The target is a bacterial polymerase nucleotidyl transferase domain-containing protein.

Target sequence: MTDQQTNDILIELKNKILQKYKLTEMRLFGSRARGDSGRHSDIDIFVRISDVNRATEEAVFDLAYETELAYNCLIDIFVFDDKALGGIHFWTPVYQNILREGLVI

Starting binder, a nanobody numbered sequentially along its chain: EVQLVESGGGLVQPGGSLTLSCAASGFTFSLRIVAWYRQAPGKKRELVAGIFGRSLTDYMDSVKGRFTISRDNAKNSVYLQMNSLRAEDTAVYYCAASTSTGFGPDYWGQGTLVTVSS

All structures and binding outcomes here are computed predictions, and none comes from an experiment.

## Variant 1: I33->T, T101->I, G102->I

There is reason to expect that I33->T, T101->I and G102->I together make binding stronger than in the starting design. In the binder's CDR3, T101 hydrogen bonds to target E57 and the backbone of V79, and rests on F78. I101 gives up the side-chain bonds but lies against target F61, F78, F80 and W91. I102 loses the glycine's backbone bonds and reaches target F80 and A84, while CDR1 position 33 stays on target W91.

Covering this aromatic surface plausibly outweighs the lost polar contacts, though the gain cannot be assigned to any one substitution. All three carry forward as the current lead.

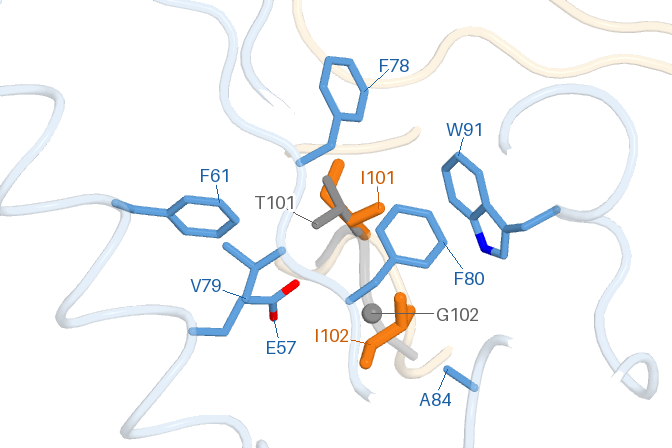
Binder T101->I and G102->I near target E57, F61, F78, F80 and W91, with old side chains gray, new ones orange and target residues blue. Here and below, any dashes link polar atoms that lie close in one sampled model; the discussion ignores those that don't recur across predictions.

## Variant 2: G53->V

The G53->V variant is built from the current lead and is predicted to be the weaker binder. G53 in CDR2 only grazes target D76 and F78. Valine settles against D76, and its neighbors shift: binder R54 trades its backbone hydrogen bond to D76 for a salt bridge, and binder I101 stops packing against target W91. The loop may need glycine's small size or flexibility here.

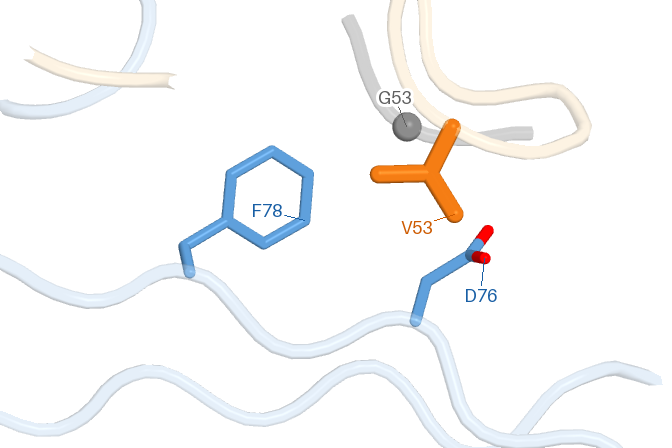
Binder G53->V beside target D76 and F78.

## Variant 3: T99->N, S100->Y, F103->S

Per the model, combining T99->N, S100->Y and F103->S probably lowers affinity sharply. In the current lead's CDR3, T99 hydrogen bonds to target R54, S100 does the same with target E57, and F103 lies across target V52, N53 and R54. The variant cannot be placed reliably on the target, so its contacts are unknown. Disturbing small polar residues while removing an aromatic ring may leave the loop with too little support.

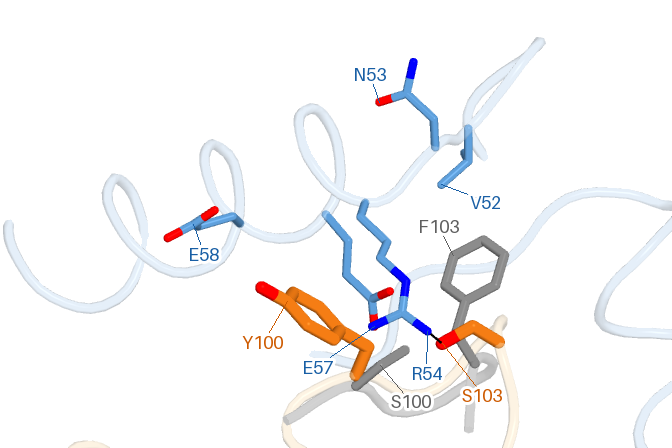
Binder F103->S and S100->Y with target V52, N53, R54 and E57.

## Variant 4: I101->S, F103->I

Our model suggests that I101->S with F103->I greatly hinders recognition of the target. Binder I101 normally sits among target F61, F78, F80 and W91, and binder F103 covers target V52 through R54. No dependable structure emerges for the new complex. A small polar serine seems poorly suited to the aromatic cluster, but this variant alone cannot separate the two changes.

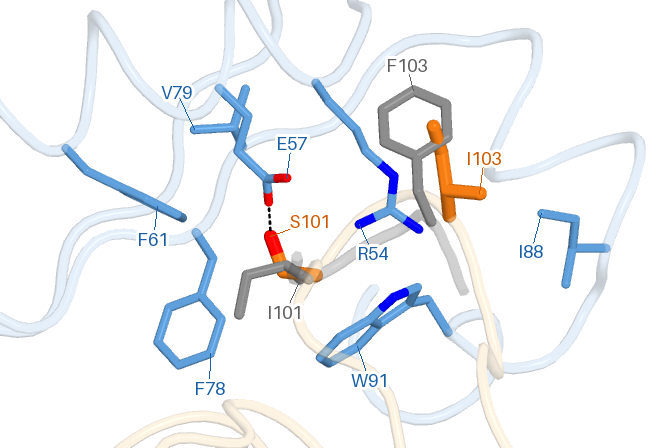
Binder I101->S and F103->I with target R54, E57, F61, F78 and W91.

## Variant 5: R32->W, G104->W

The variant with R32->W and G104->W is expected to bind far more weakly than the current lead. R32 in CDR1 leans on target F61, and G104 in CDR3 just brushes target R54. Where the tryptophans would sit is uncertain, because the model settles on no convincing arrangement. Their bulk, the lost charge or the lost glycine flexibility could each be responsible.

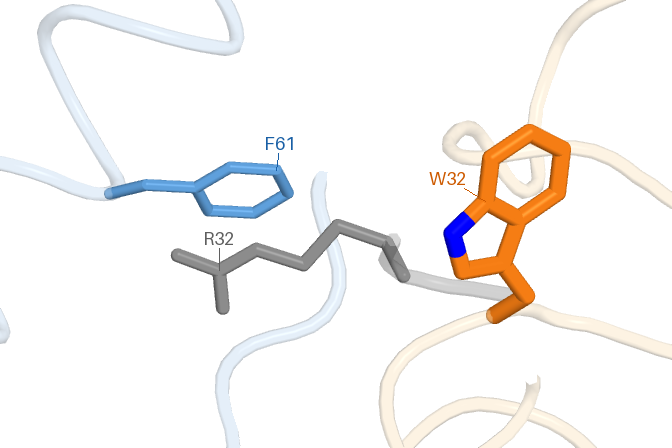
Binder R32->W next to target F61.

## Variant 6: F103->I

Carrying F103->I alone, the modelled complex appears less stable than the current lead. Isoleucine still meets target N53 and R54 but no longer reaches V52, which suggests that a flat ring spans this stretch better than a shorter, branched chain. The loss is smaller than in variant 4, implying that I101->S adds to the damage there.

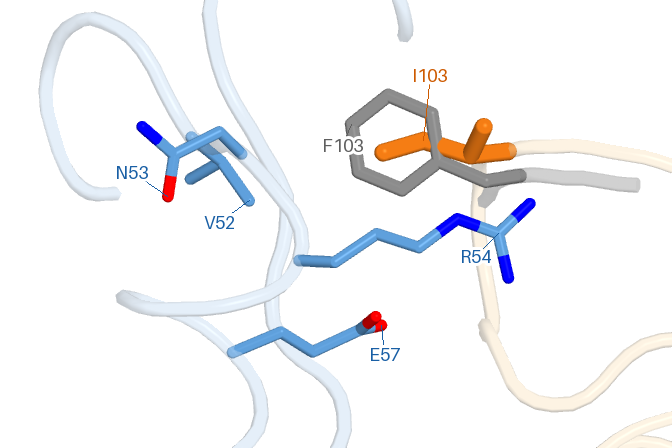
Binder F103->I with target V52, N53, R54 and E57.

## Variant 7: R54->V, G104->W

There is reason to expect that the binder substitutions R54->V and G104->W make binding weaker. Binder R54, in CDR2, forms a salt bridge with target E68 and a hydrogen bond to the backbone of I75. Valine can make neither, although the contacts with target D76 remain. Binder W104 finds no lasting partner. Removing a positive charge from an acidic patch is a likely cost, but the tryptophan may contribute too.

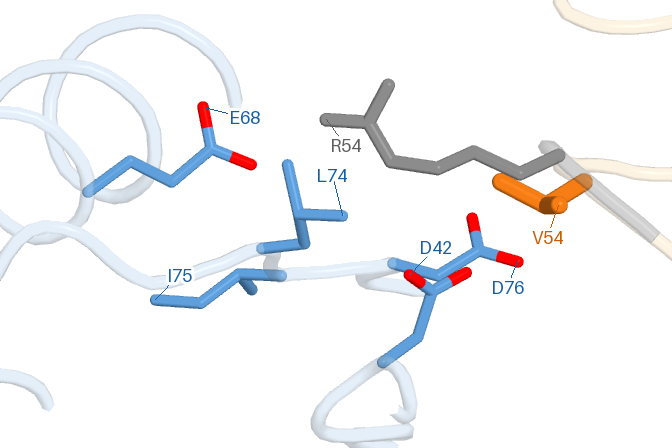
Binder R54->V with target D42, E68, I75 and D76.

## Variant 8: S100->G, I101->F, I102->W

Built from the current lead, the variant with S100->G, I101->F and I102->W is predicted to be much the weaker binder. G100 lacks the hydroxyl that bonds to target E57. F101 stays on target F61, F78 and W91 but loses F80 and the backbone bond to W91. W102 keeps target F80 and A84 and extends to V52 and D81. That wider reach does not rescue the combination, perhaps because large rings fit awkwardly or glycine loosens the loop.

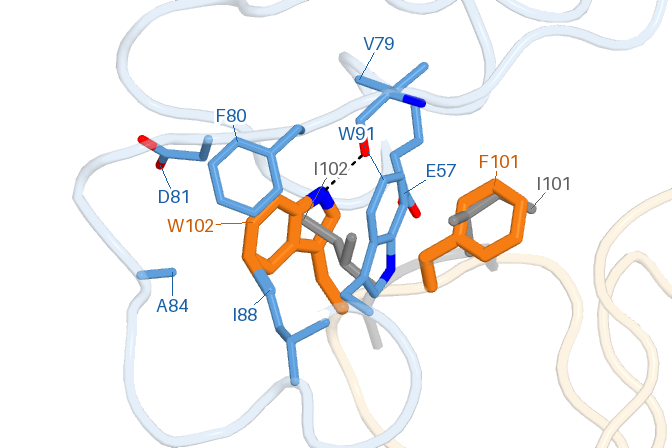
Binder I102->W and I101->F with target E57, F80, D81, A84 and W91.

## Variant 9: R32->I

Per the model, R32->I probably lowers affinity by a wide margin. Isoleucine touches target F61 just as arginine does, and binder F52 and L56 even gain contacts with target V94 and F29, respectively. The contacts do not explain the drop. Arginine's length or its charge, which can interact favorably with an aromatic ring, may matter.

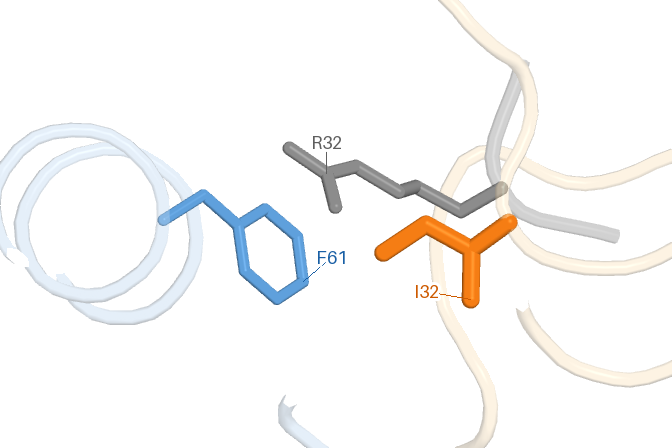
Binder R32->I next to target F61.

## Variant 10: D106->G

Our model suggests that D106->G severely hinders recognition of the target. D106 in CDR3 forms a salt bridge with target R54, whereas glycine makes no persistent contact. New packing by binder F52 on target V94 and binder F103 on target E57 does not compensate. The charge pair probably anchors this end of the loop, and glycine may also make it more mobile.

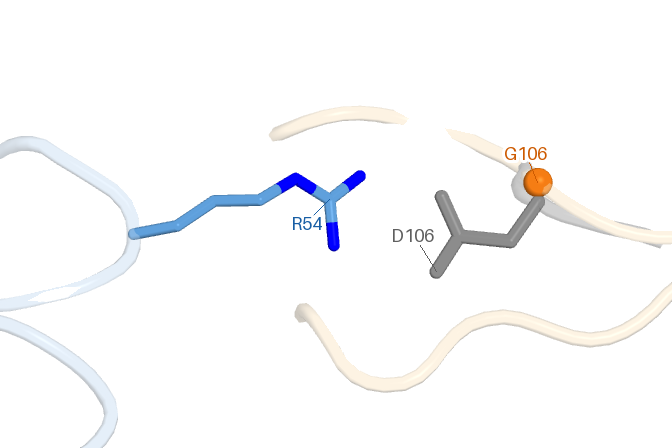
Binder D106->G beside target R54.

## Variant 11: R32->V

The R32->V variant is expected to show much weaker binding than the current lead. Arginine rests on target F61, but with valine the binder's placement is too uncertain to read contacts from. Together with R32->I, this suggests that a branched hydrophobic side chain cannot stand in for arginine, even against a nonpolar partner.

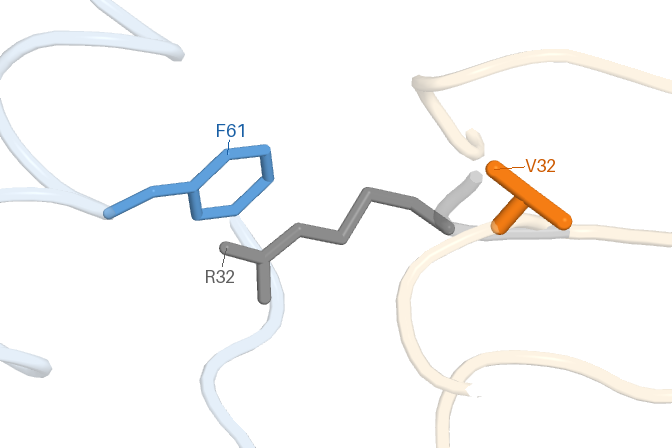
Binder R32->V next to target F61.

## Variant 12: R54->K, T99->R, F103->Y

With R54->K, T99->R and F103->Y in the binder, the predicted complex appears less stable than the current lead. K54 reproduces arginine's contacts with target E68, I75 and D76. R99 loses threonine's hydrogen bond to target R54 and only skims E58 and F61. Y103 stays on target N53 and R54, but bonds to the backbone of V52 instead of packing against it. The change at 99 looks the most disruptive, although it is not tested alone.

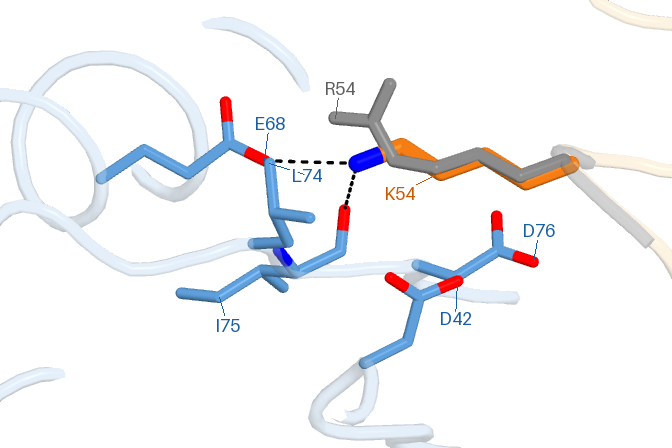
Binder R54->K with target D42, E68, I75 and D76.

## Variant 13: F29->S, T57->I

There is reason to expect that F29->S and T57->I make binding stronger. Neither position 29 in CDR1 nor position 57 in CDR2 holds a steady contact with the target, before or after. Nearby, binder D58 leaves target P93 and meets F90. An indirect effect on loop shape is possible, but the contacts offer no clear explanation. Both substitutions join the current lead.

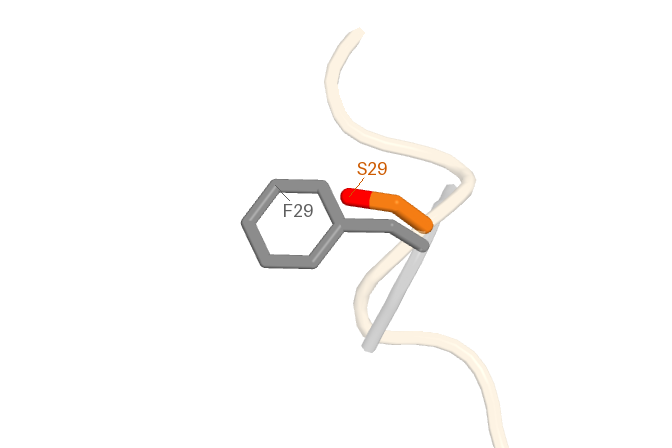
Binder F29->S, with no target residue near enough to be drawn.

## Variant 14: Y59->P, T99->R

The variant adding Y59->P and T99->R to the current lead is computed to be the weaker binder. R99 replaces a hydrogen bond to target R54 with a positive charge close to that same arginine. Binder Y59 lightly touches target F90; with proline that touch fades, and binder D58 also loses F90. Charge repulsion and proline's backbone constraint are both plausible causes.

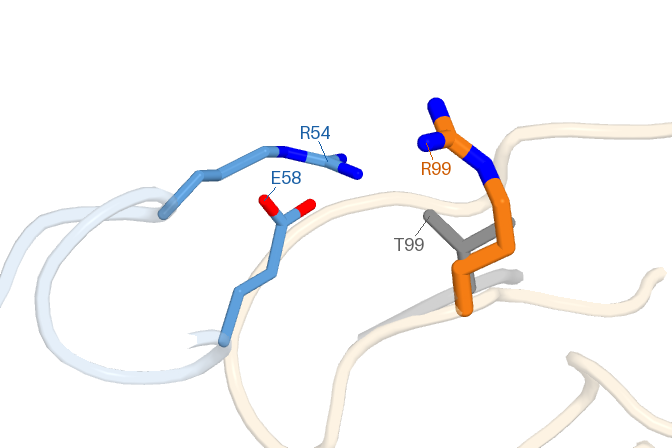
Binder T99->R with target R54 and E58.

## Variant 15: D58->R

Per the model, D58->R probably boosts affinity for the target. Both side chains at this CDR2 position lie against target F90 and V94, and arginine forms no new salt bridge. Elsewhere, binder R54 picks up its hydrogen bond to the backbone of target I75 again. A long cationic side chain may suit this aromatic, nonpolar patch better than a short carboxylate. R58 is kept in the current lead.

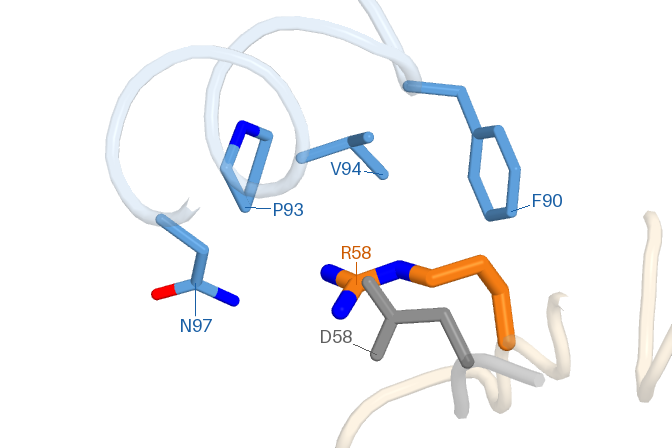
Binder D58->R with target F90, P93, V94 and N97.

## Variant 16: F52->E, I101->V

Our model suggests that F52->E with I101->V hinders recognition of the target. F52 in CDR2 contacts target F90 and W91, whereas glutamate retains only W91 and brings a charge to a hydrophobic surface. V101 keeps target E57, F78 and W91 and touches F80, but falls short of F61. Either change could be the cost, and a new salt bridge from binder R54 to target D42 does not offset it.

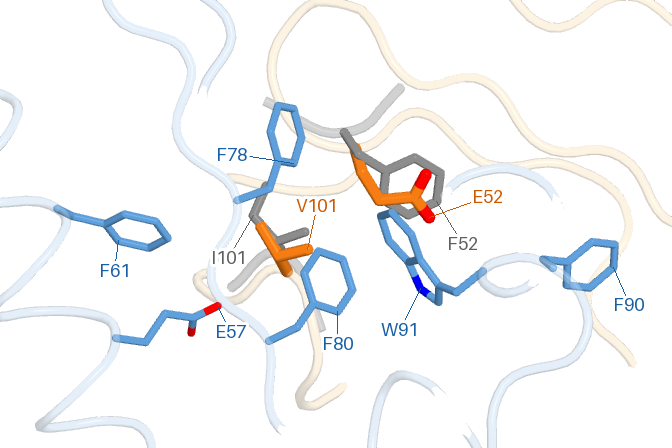
Binder I101->V and F52->E with target F61, F78, F80, F90 and W91.

## Variant 17: G104->S

The G104->S variant is expected to bind more weakly than the current lead. Where glycine hardly reaches target R54, serine makes a backbone hydrogen bond to it, so the contacts do not account for the loss. Glycine may permit a CDR3 shape that other residues strain, which would also fit both variants containing G104->W.

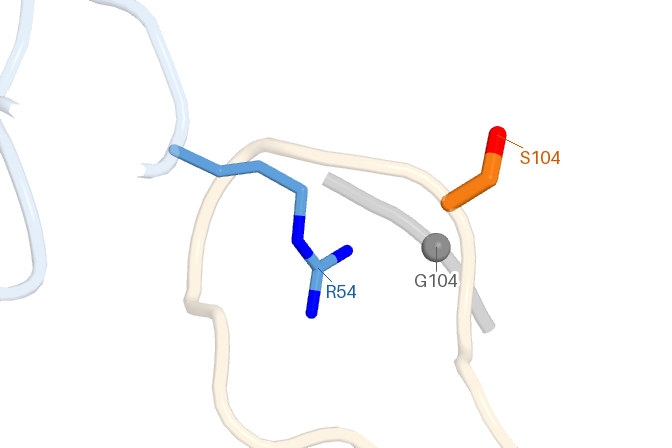
Binder G104->S beside target R54.

## Variant 18: R58->D, I102->G

Carrying R58->D and I102->G, both returns to starting residues, the modelled complex appears far less stable than the current lead. D58 keeps target V94 but loses F90. G102 keeps a backbone bond to target E57 but gives up isoleucine's packing against V52, F80, A84 and W91. Variant 15 already favors arginine at 58, and the larger effect here suggests that I102 contributes as well.

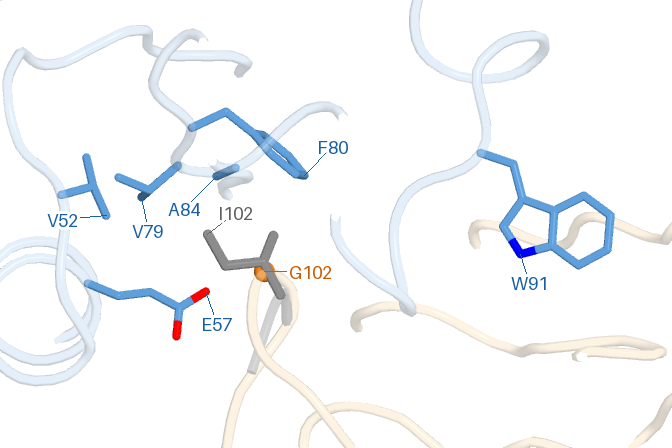
Binder I102->G with target V52, E57, F80, A84 and W91.

## The best design

Variant 15 is the best overall and is predicted to bind far more strongly than the starting design, with a confidently modelled interface. It carries F29->S, I33->T, T57->I, D58->R, T101->I and G102->I.

Final sequence: EVQLVESGGGLVQPGGSLTLSCAASGFTSSLRTVAWYRQAPGKKRELVAGIFGRSLIRYMDSVKGRFTISRDNAKNSVYLQMNSLRAEDTAVYYCAASTSIIFGPDYWGQGTLVTVSS

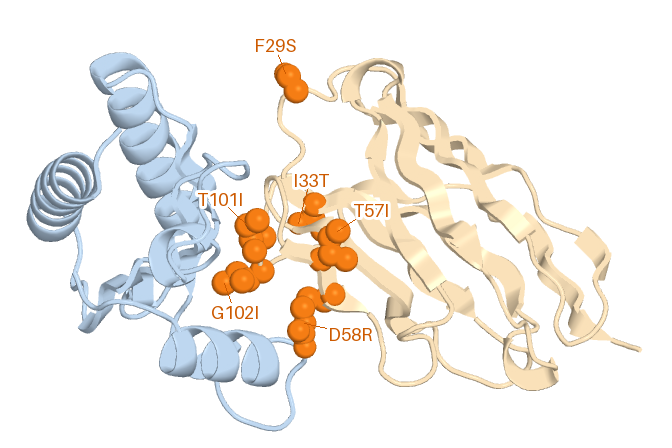
The whole final complex, with the target pale blue, the binder pale orange and side chains that differ from the start as orange spheres.

## What this target wants

The predictions favor medium-sized hydrophobic side chains at binder positions 101 and 102, where isoleucines cover target F61, F78, F80, A84 and W91. Combinations that shrink or enlarge them fare worse. Around target F90, W91 and V94, the favored binder residues are an aromatic F52 and a long, positive R58. Binder F103 is preferred to isoleucine across target V52 through R54.

The favored polar contacts pair binder D106 and T99 with target R54, binder S100 with target E57, and binder R54 with target E68. Binder D106 and R32, the latter against target F61, look especially important, since replacing either alone causes a large predicted loss.

The predictions argue against branched hydrophobic residues at binder position 32 and against replacing G53 or G104. They also disfavor aspartate at 58 and, less certainly because those changes come in combinations, glutamate at 52 and arginine at 99. An added contact does not by itself signal better predicted binding.